Substitutions in a minibinder against the phosphocarrier protein HPr

The site on the phosphocarrier protein HPr poses a mixed chemical problem: exposed hydrophobic side chains lie beside charged and polar groups, and a binder has to cover the former without stranding the latter away from water. Here a helical minibinder of 90 residues is varied against that surface. The structures and binding effects that follow may be plausible, but all are computed and none is measured.

The target sequence is: MLQHETTIVNKLGLHARASAKLTQLAGNYQAEIWMSRNGRRINAKSIMGVMMLAAGIGSTVLIETEGADEKEAMDALLKLIADKFGEGQ

The starting binder sequence is: SPEEEEEAAIAYEVAGDVMEIVVEAGKKGIPINDELIDKILNKMLEYRPKLKKQSTLDALAEKIVAIYEKNPDNYEAFDKLLEKLVKEYQ

Backbone model:
Amino acid sequence: MLQHETTIVNKLGLHARASAKLTQLAGNYQAEIWMSRNGRRINAKSIMGVMMLAAGIGSTVLIETEGADEKEAMDALLKLIADKFGEGQ
Amino acid sequence: SPEEEEEAAIAYEVAGDVMEIVVEAGKKGIPINDELIDKILNKMLEYRPKLKKQSTLDALAEKIVAIYEKNPDNYEAFDKLLEKLVKEYQ
């Protein structure tokens, strides 16, 4: 299992489209993927789960990946977040 | 089964609420944009505590976002496709 804290850096945070991109990417991996914020832990492959985190810009989230492709999954998710989900801002 | 009946009833209520949001937006000339889609999905979150399975809402939410992404700022296309989705839960 890998664990990594990261910060949400896109202006709108984990709104509907960002949440959809995250869950679509997470779904490409066999690893189990979890995200946590403020004591709530959700399945990162669930768009409604990701929305429930209510993570705005500046929020810290913990990502956990466990499985055969757990490193690839972690690297991809961190890159997507750092790239602001492709939103330019 | 009682679980299946409860899930269907909740899905029907969700579909009704989503439809109401879209109808009200159309009446006010509010465009189909990221803000409206976010409003729809946040309304759907209100139903998440009532469900034991997350898959029902996740499936609907994924379809709504997909329709929007393929038909940005096209109210007629979005409305027509959403009506089909709502009928699937009746």

On the target, A16, R17 and A20 lie in one helical stretch and I47, M48, M51 and M52 in another, with H15 and S46 in the loops leading into them. In the starting model, binder helix 2 supplies a salt bridge from D34 to target R17 and a hydrogen bond from D38 to the backbone of target A16, while its L41, L45 and R48 cover target A16 and the methionines. From helix 3, binder D58 hydrogen-bonds to target S46 and the adjoining backbone, A61 meets target M48, and Y68 lies against target R17.

Each round makes one substitution in the working design, meaning the best binder predicted so far, and is judged against it.

1. In the R48M variant, the predicted interaction with the target is weakened. Binder R48, in helix 2, rests against target M48 and M52, whereas the methionine replacing it makes no lasting contact and the binder sits differently. The aliphatic stem of an arginine can serve as a packing surface, and a more hydrophobic residue apparently does not take over that job here. R48 stays.

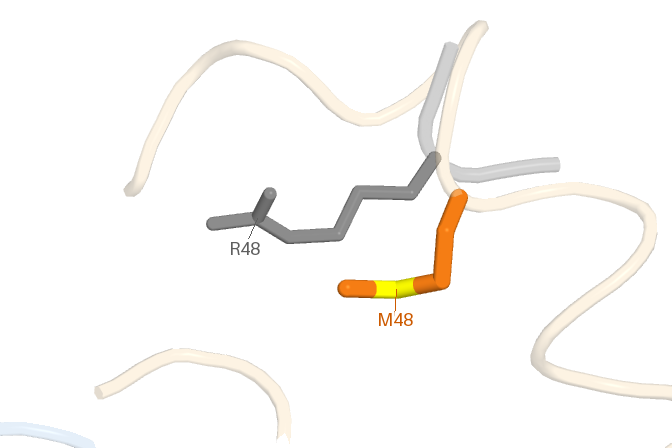
R48M, with the old binder laid onto the new pose, the old side chain gray and the new one orange; target residues, blue in close-ups, are too distant to be drawn here. Throughout, dashed lines are the polar contacts of just the one model drawn; the discussion ignores those that don't recur across predictions.

2. As a variant of the working design, D34A is predicted to be a weaker binder. D34, in helix 2, forms a salt bridge with target R17, and with alanine there the binder cannot be placed reliably. Losing the charge pair is the likely cause, and the aspartate is kept.

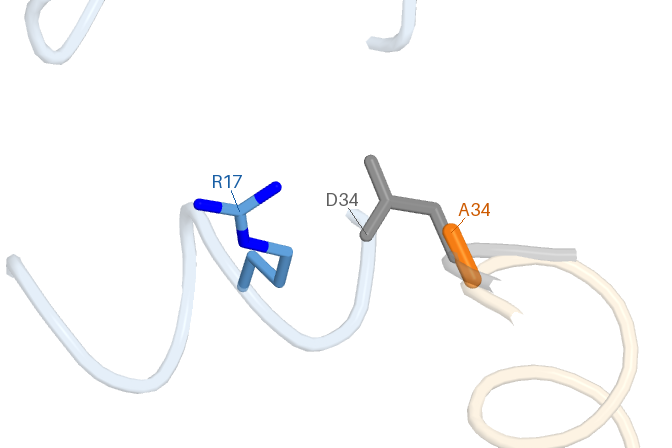
D34A, shown with target R17.

3. For the M44A variant, modelled binding deteriorates. Binder M44, in helix 2, only grazes target M48, yet the alanine variant has no well-defined binding mode. So light a contact hardly explains the result, though the methionine may also support the binder's own helix packing. The substitution is dropped.

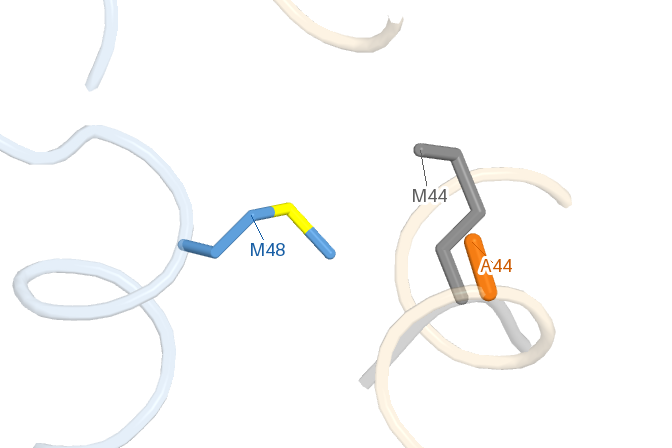
M44A, shown with target M48.

4. Carrying E7D, the binder is predicted to improve on the working design. Position 7 is in helix 1, and neither acid makes a persistent contact with the target. Elsewhere, binder L41 gains contact with target I47. Any effect of the shorter side chain is presumably indirect, and the contacts do not show how it arises. E7D is carried forward.

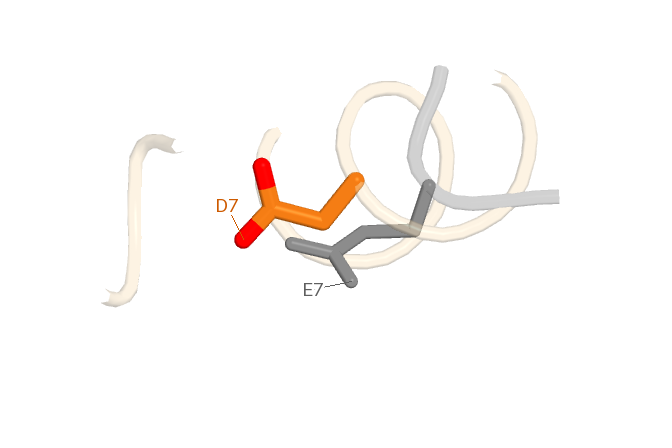
E7D, with no target residue near enough to be drawn.

5. When L57K is introduced, the computed complex is much weaker. Binder L57, in helix 3, brushes target M48, and the lysine variant finds no dependable placement. A charge may be costly beside this hydrophobic patch, or the leucine may be needed to seat its own helix. L57 is retained.

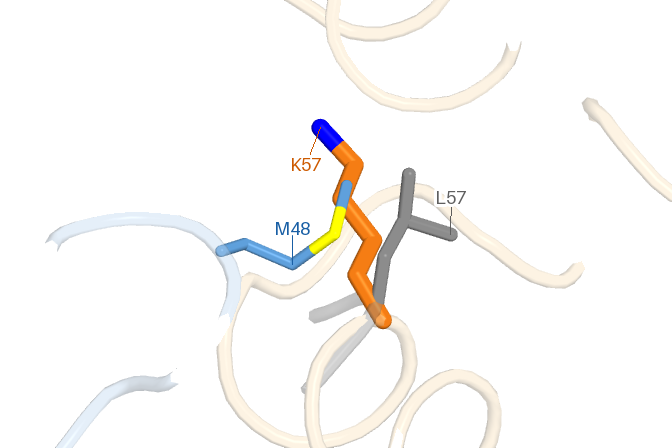
L57K, shown with target M48.

6. In the D34L variant, the predicted interaction is greatly weakened. Leucine still lies against target R17, as the aspartate does, but cannot form the salt bridge. Taken with D34A, this suggests that in the present pose the position needs its negative charge, and contact alone is not enough. The working design keeps D34.

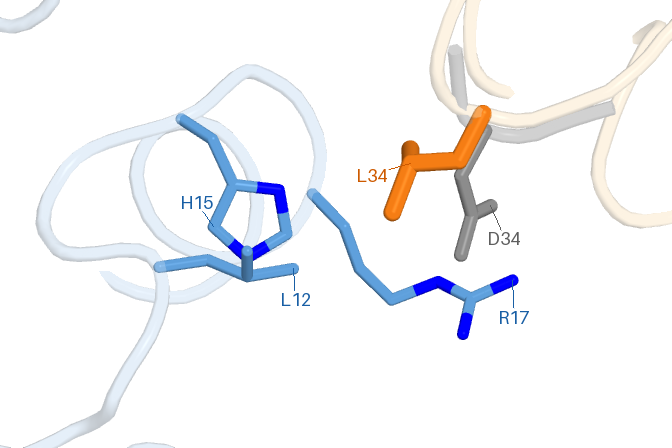
D34L, shown with target L12, H15 and R17.

7. The Y75A variant is predicted to be a stronger binder than the working design. Y75, in helix 4, has no stable contact with the target, but with alanine the pose shifts and A75 sits against target R17. Binder Q54 and D79 gain hydrogen bonds to target S46 and H15 respectively, and binder L57 settles onto target M48. Helix 2 meanwhile gives up the D34 salt bridge to target R17 and the contacts of D38 and L41 with target A16. Removing the bulky ring plausibly lets helix 4 approach the target. Y75A joins E7D in the working design.

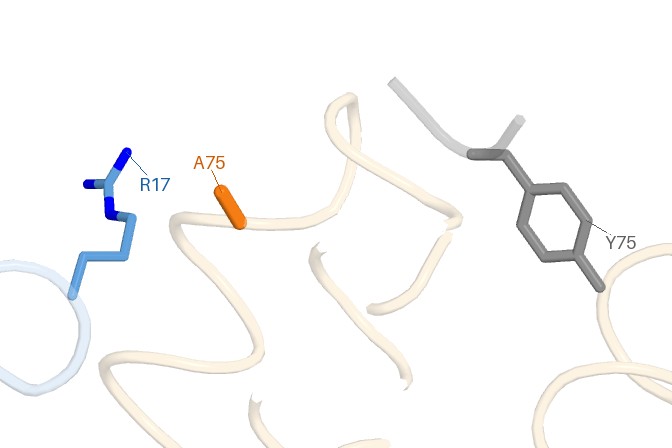
Y75A, shown with target R17 and the old binder laid onto the new pose.

8. For the D58Q variant, binding is expected to deteriorate sharply. Binder D58, in helix 3, hydrogen-bonds to target S46 and the backbone of target I47 and M48, while the glutamine variant yields no trustworthy arrangement. Backbone NH groups at the start of a helix are natural partners for a carboxylate, and glutamine, longer and neutral, probably matches them poorly. D58 stays.

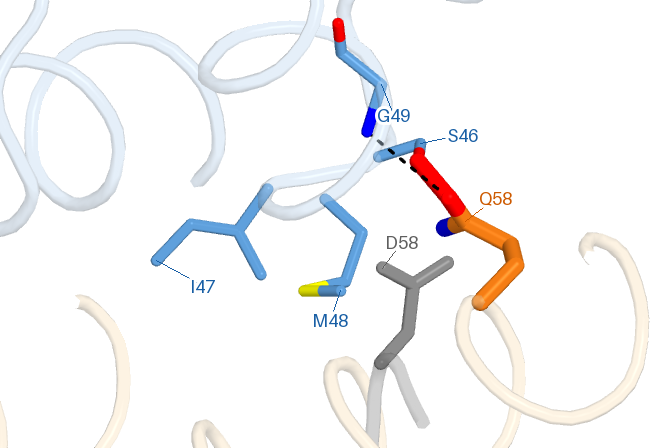
D58Q, shown with target S46, I47, M48 and G49.

9. With E83N, the binder is impaired in predicted binding. E83, in helix 4, only skims target H15 and M51, and asparagine holds no steady contact. The pose shifts, restoring the earlier contacts of binder D34, D38 and L41, while binder Q54, L57 and V65 lose theirs with target S46, M48 and A20 respectively. The glutamate may help favor the newer pose, though its own light contacts do not say why. E83 is kept.

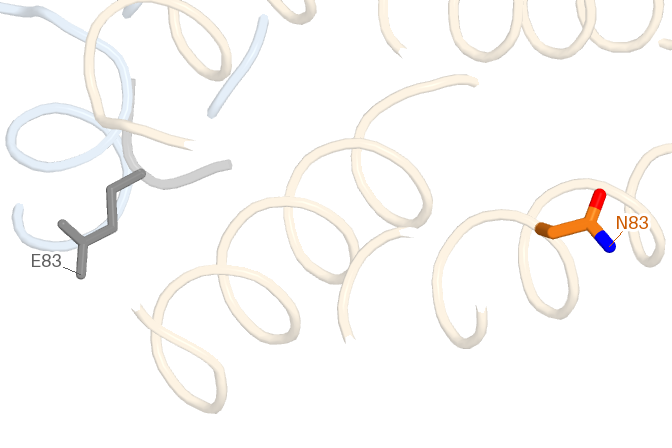
E83N, with the old binder laid onto the new pose and no target residue near enough to be drawn.

10. When D58E is introduced, the predicted complex is far weaker. The aspartate's hydrogen bonds to target S46, I47 and M48 give way to a model too uncertain to read contacts from. Glutamate keeps the charge and adds just one methylene, so reach and geometry appear to matter at this position. The substitution is set aside.

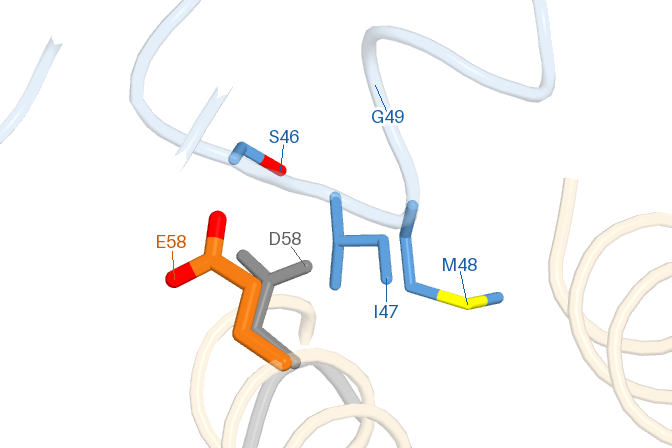
D58E, with the variant laid onto the earlier design's pose beside target S46, I47, M48 and G49.

11. In the V65L variant, the modelled interaction is greatly weakened. Binder V65, in helix 3, fits against target A20, whereas leucine makes only glancing contact with target A20 and I47. The pose shifts to regain helix 2 contacts through D34, D38 and L45, and binder Q54, Y68 and D79 lose their contacts with target S46, R17 and H15 respectively. The larger side chain probably disturbs the seating of helix 3. V65 remains.

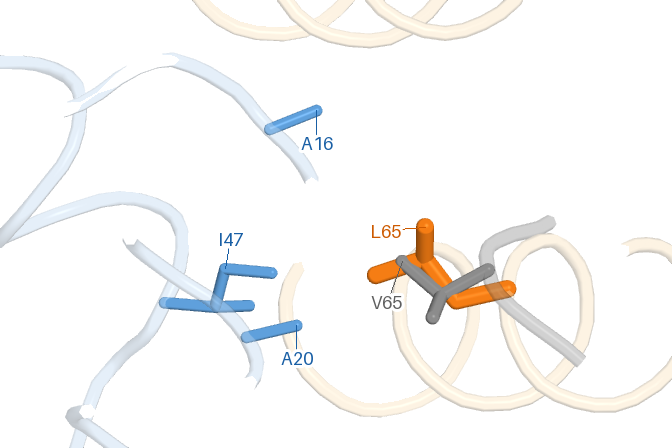
V65L, shown with target A16, A20 and I47.

12. As a variant of the working design, Y68Q is predicted to be a much stronger binder. Y68, in helix 3, lies against target R17 and hydrogen-bonds to its backbone. Glutamine keeps the packing without that bond, and binder A61 gains contact with target I47. A slimmer, flexible side chain may let the helix settle more closely, although the contact changes are modest for so large a gain. Y68Q is carried forward with E7D and Y75A.

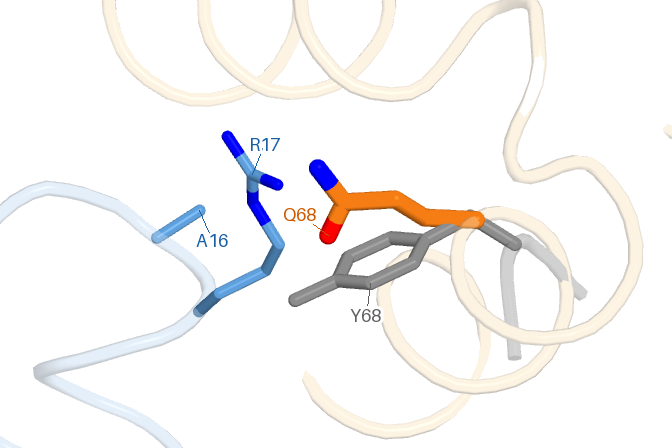
Y68Q, shown with target A16 and R17.

13. For the V86A variant, computed binding deteriorates. Binder V86, in helix 4, nestles among target M48, M51 and M52, which alanine scarcely reaches. Binder L57 and D58 also lose their packing against target M48, and a new hydrogen bond from binder Q90 to the backbone of target M52 apparently does not compensate. The methionine cluster seems to need the bulk of valine, which is retained.

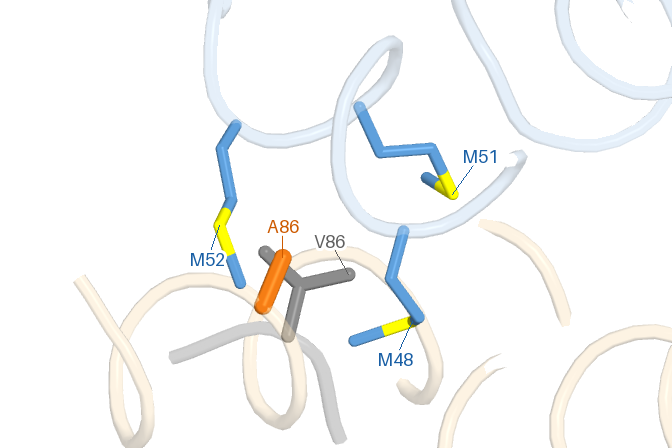
V86A, shown with target M48, M51 and M52.

14. Carrying V65L, this time alongside Q68, the binder is predicted to be impaired relative to the working design. Valine contacts target A16 and A20, and leucine contacts target A20 and I47. Binder D58 and A61 lose their packing against target I47, and binder D79 its hydrogen bond to target H15. Leucine seems to reach the isoleucine at its neighbors' expense. The penalty is smaller than in round 11, but valine again stays.

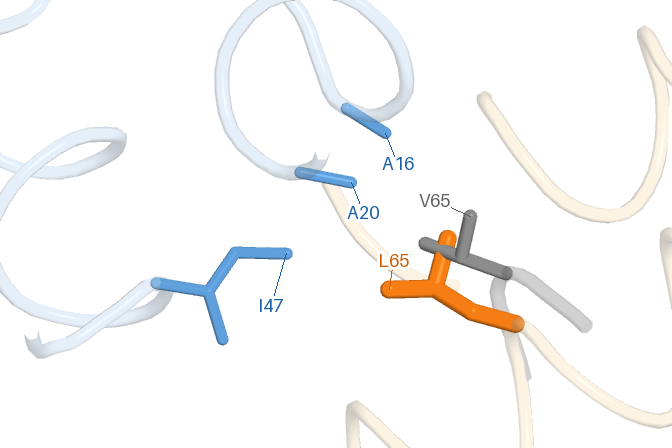
V65L in the Q68 background, shown with target A16, A20 and I47.

15. When D79L is introduced, the modelled complex is much weaker. Binder D79, in helix 4, lies against target H15, hydrogen-bonds to it and forms a salt bridge with target R17. Leucine maintains none of this, and packing is also lost from binder D58 and A61 to target I47 and from binder Q68 to target R17. This polar, basic corner appears to call for an acid, so D79 is kept.

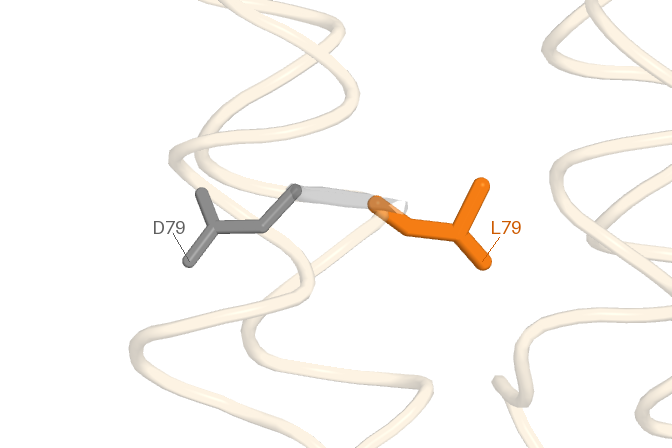
D79L, with the old binder laid onto the new pose and no target residue near enough to be drawn.

16. In the D58A variant, the predicted interaction is severely weakened. Binder D58 both packs against and hydrogen-bonds to target S46, I47 and M48, and with alanine the docking becomes uncertain. A methyl group should fit the space but accepts no hydrogen bonds, which suggests that being small is not sufficient. The working design is unchanged.

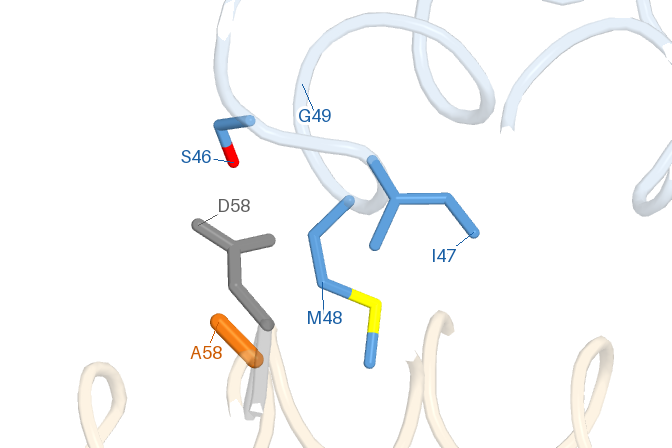
D58A, shown with target S46, I47, M48 and G49.

17. The D58N variant is computed to be a far weaker binder than the working design. Asparagine keeps the hydrogen bonds to target S46 and the I47 backbone, but loses the bond to the M48 backbone and the packing against both hydrophobic residues. Binder Q54, A61 and D79 lose interactions with target S46, I47 and H15 respectively, while binder E69 gains a hydrogen bond to target Q24 and binder D79 meets target A16. With size nearly unchanged, the likely cause is the lost charge and the exchange of an acceptor oxygen for a donor NH2. D58 is retained.

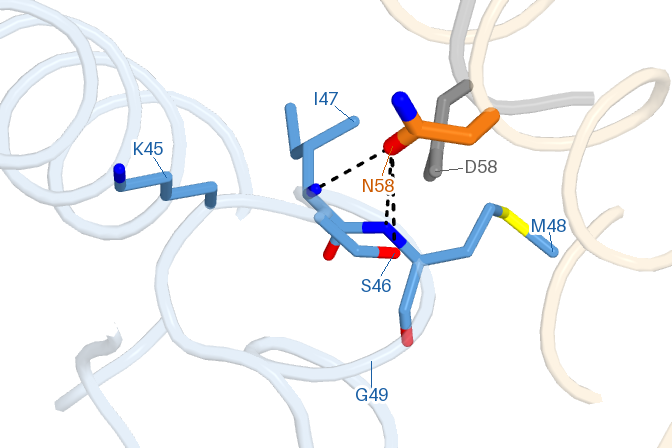
D58N, shown with target K45, S46, I47, M48 and G49.

18. For the D58M variant, predicted binding deteriorates steeply, and no credible placement emerges. Methionine might suit the side chains of target I47 and M48, but it cannot reproduce the aspartate's hydrogen bonds to their backbone or to target S46. As with the other replacements here, the absence of a short carboxylate is the probable cause. The substitution is dropped.

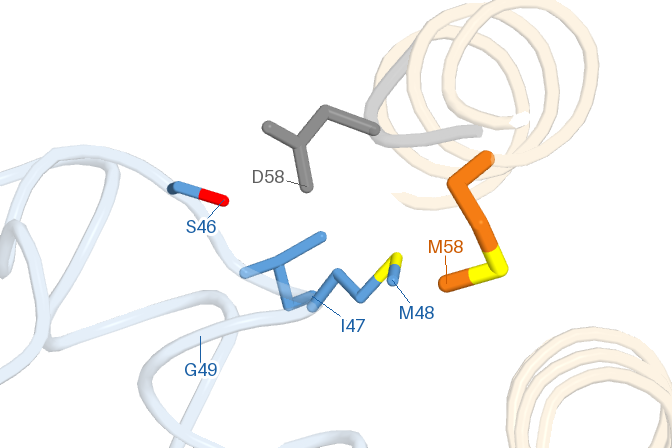
D58M, shown with target S46, I47, M48 and G49.

The best design of the series is E7D/Y68Q/Y75A, which is predicted to bind far better than the starting binder and has a confidently modelled interface.

Its sequence is: SPEEEEDAAIAYEVAGDVMEIVVEAGKKGIPINDELIDKILNKMLEYRPKLKKQSTLDALAEKIVAIQEKNPDNAEAFDKLLEKLVKEYQ

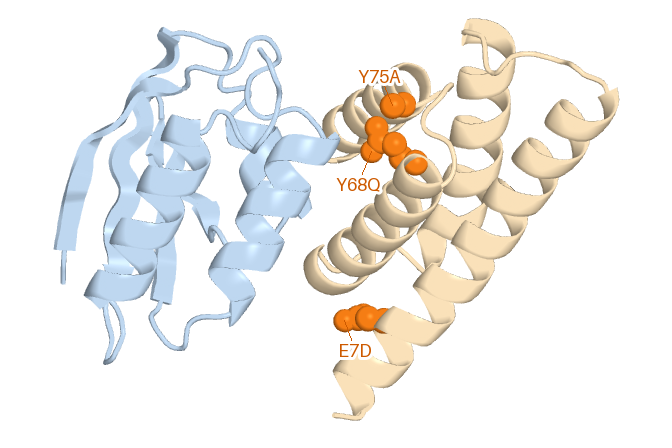
The whole final complex, with the target pale blue, the binder pale orange and the side chains of E7D/Y68Q/Y75A as orange spheres.

The predictions favor a binder that meets HPr with helices 3 and 4, combining well-placed acids with a hydrophobic surface. Binder position 58 needs aspartate to engage target S46 and the backbone of I47 and M48, with binder Q54 also bonding to the serine. Aspartate at binder position 79 suits target H15 and R17. An acid facing that arginine is favored in the starting pose too, where binder D34 provides it.

For the hydrophobic surface, the models place binder L57, A61, L82, L85 and V86 over target I47 and the methionines, and binder V65 against target A16 and A20. Size matters in both directions, since valine is preferred to leucine at 65 and to alanine at 86. Near target R17, glutamine at binder 68 and alanine at 75 are favored over tyrosines. The predictions argue against any of the tested replacements for D58, against leucine in place of the acid paired with target R17, and against lysine at binder 57. They also prefer binder D7, M44 and E83 to the alternatives tried, so a residue with little or no target contact should not be assumed free to change.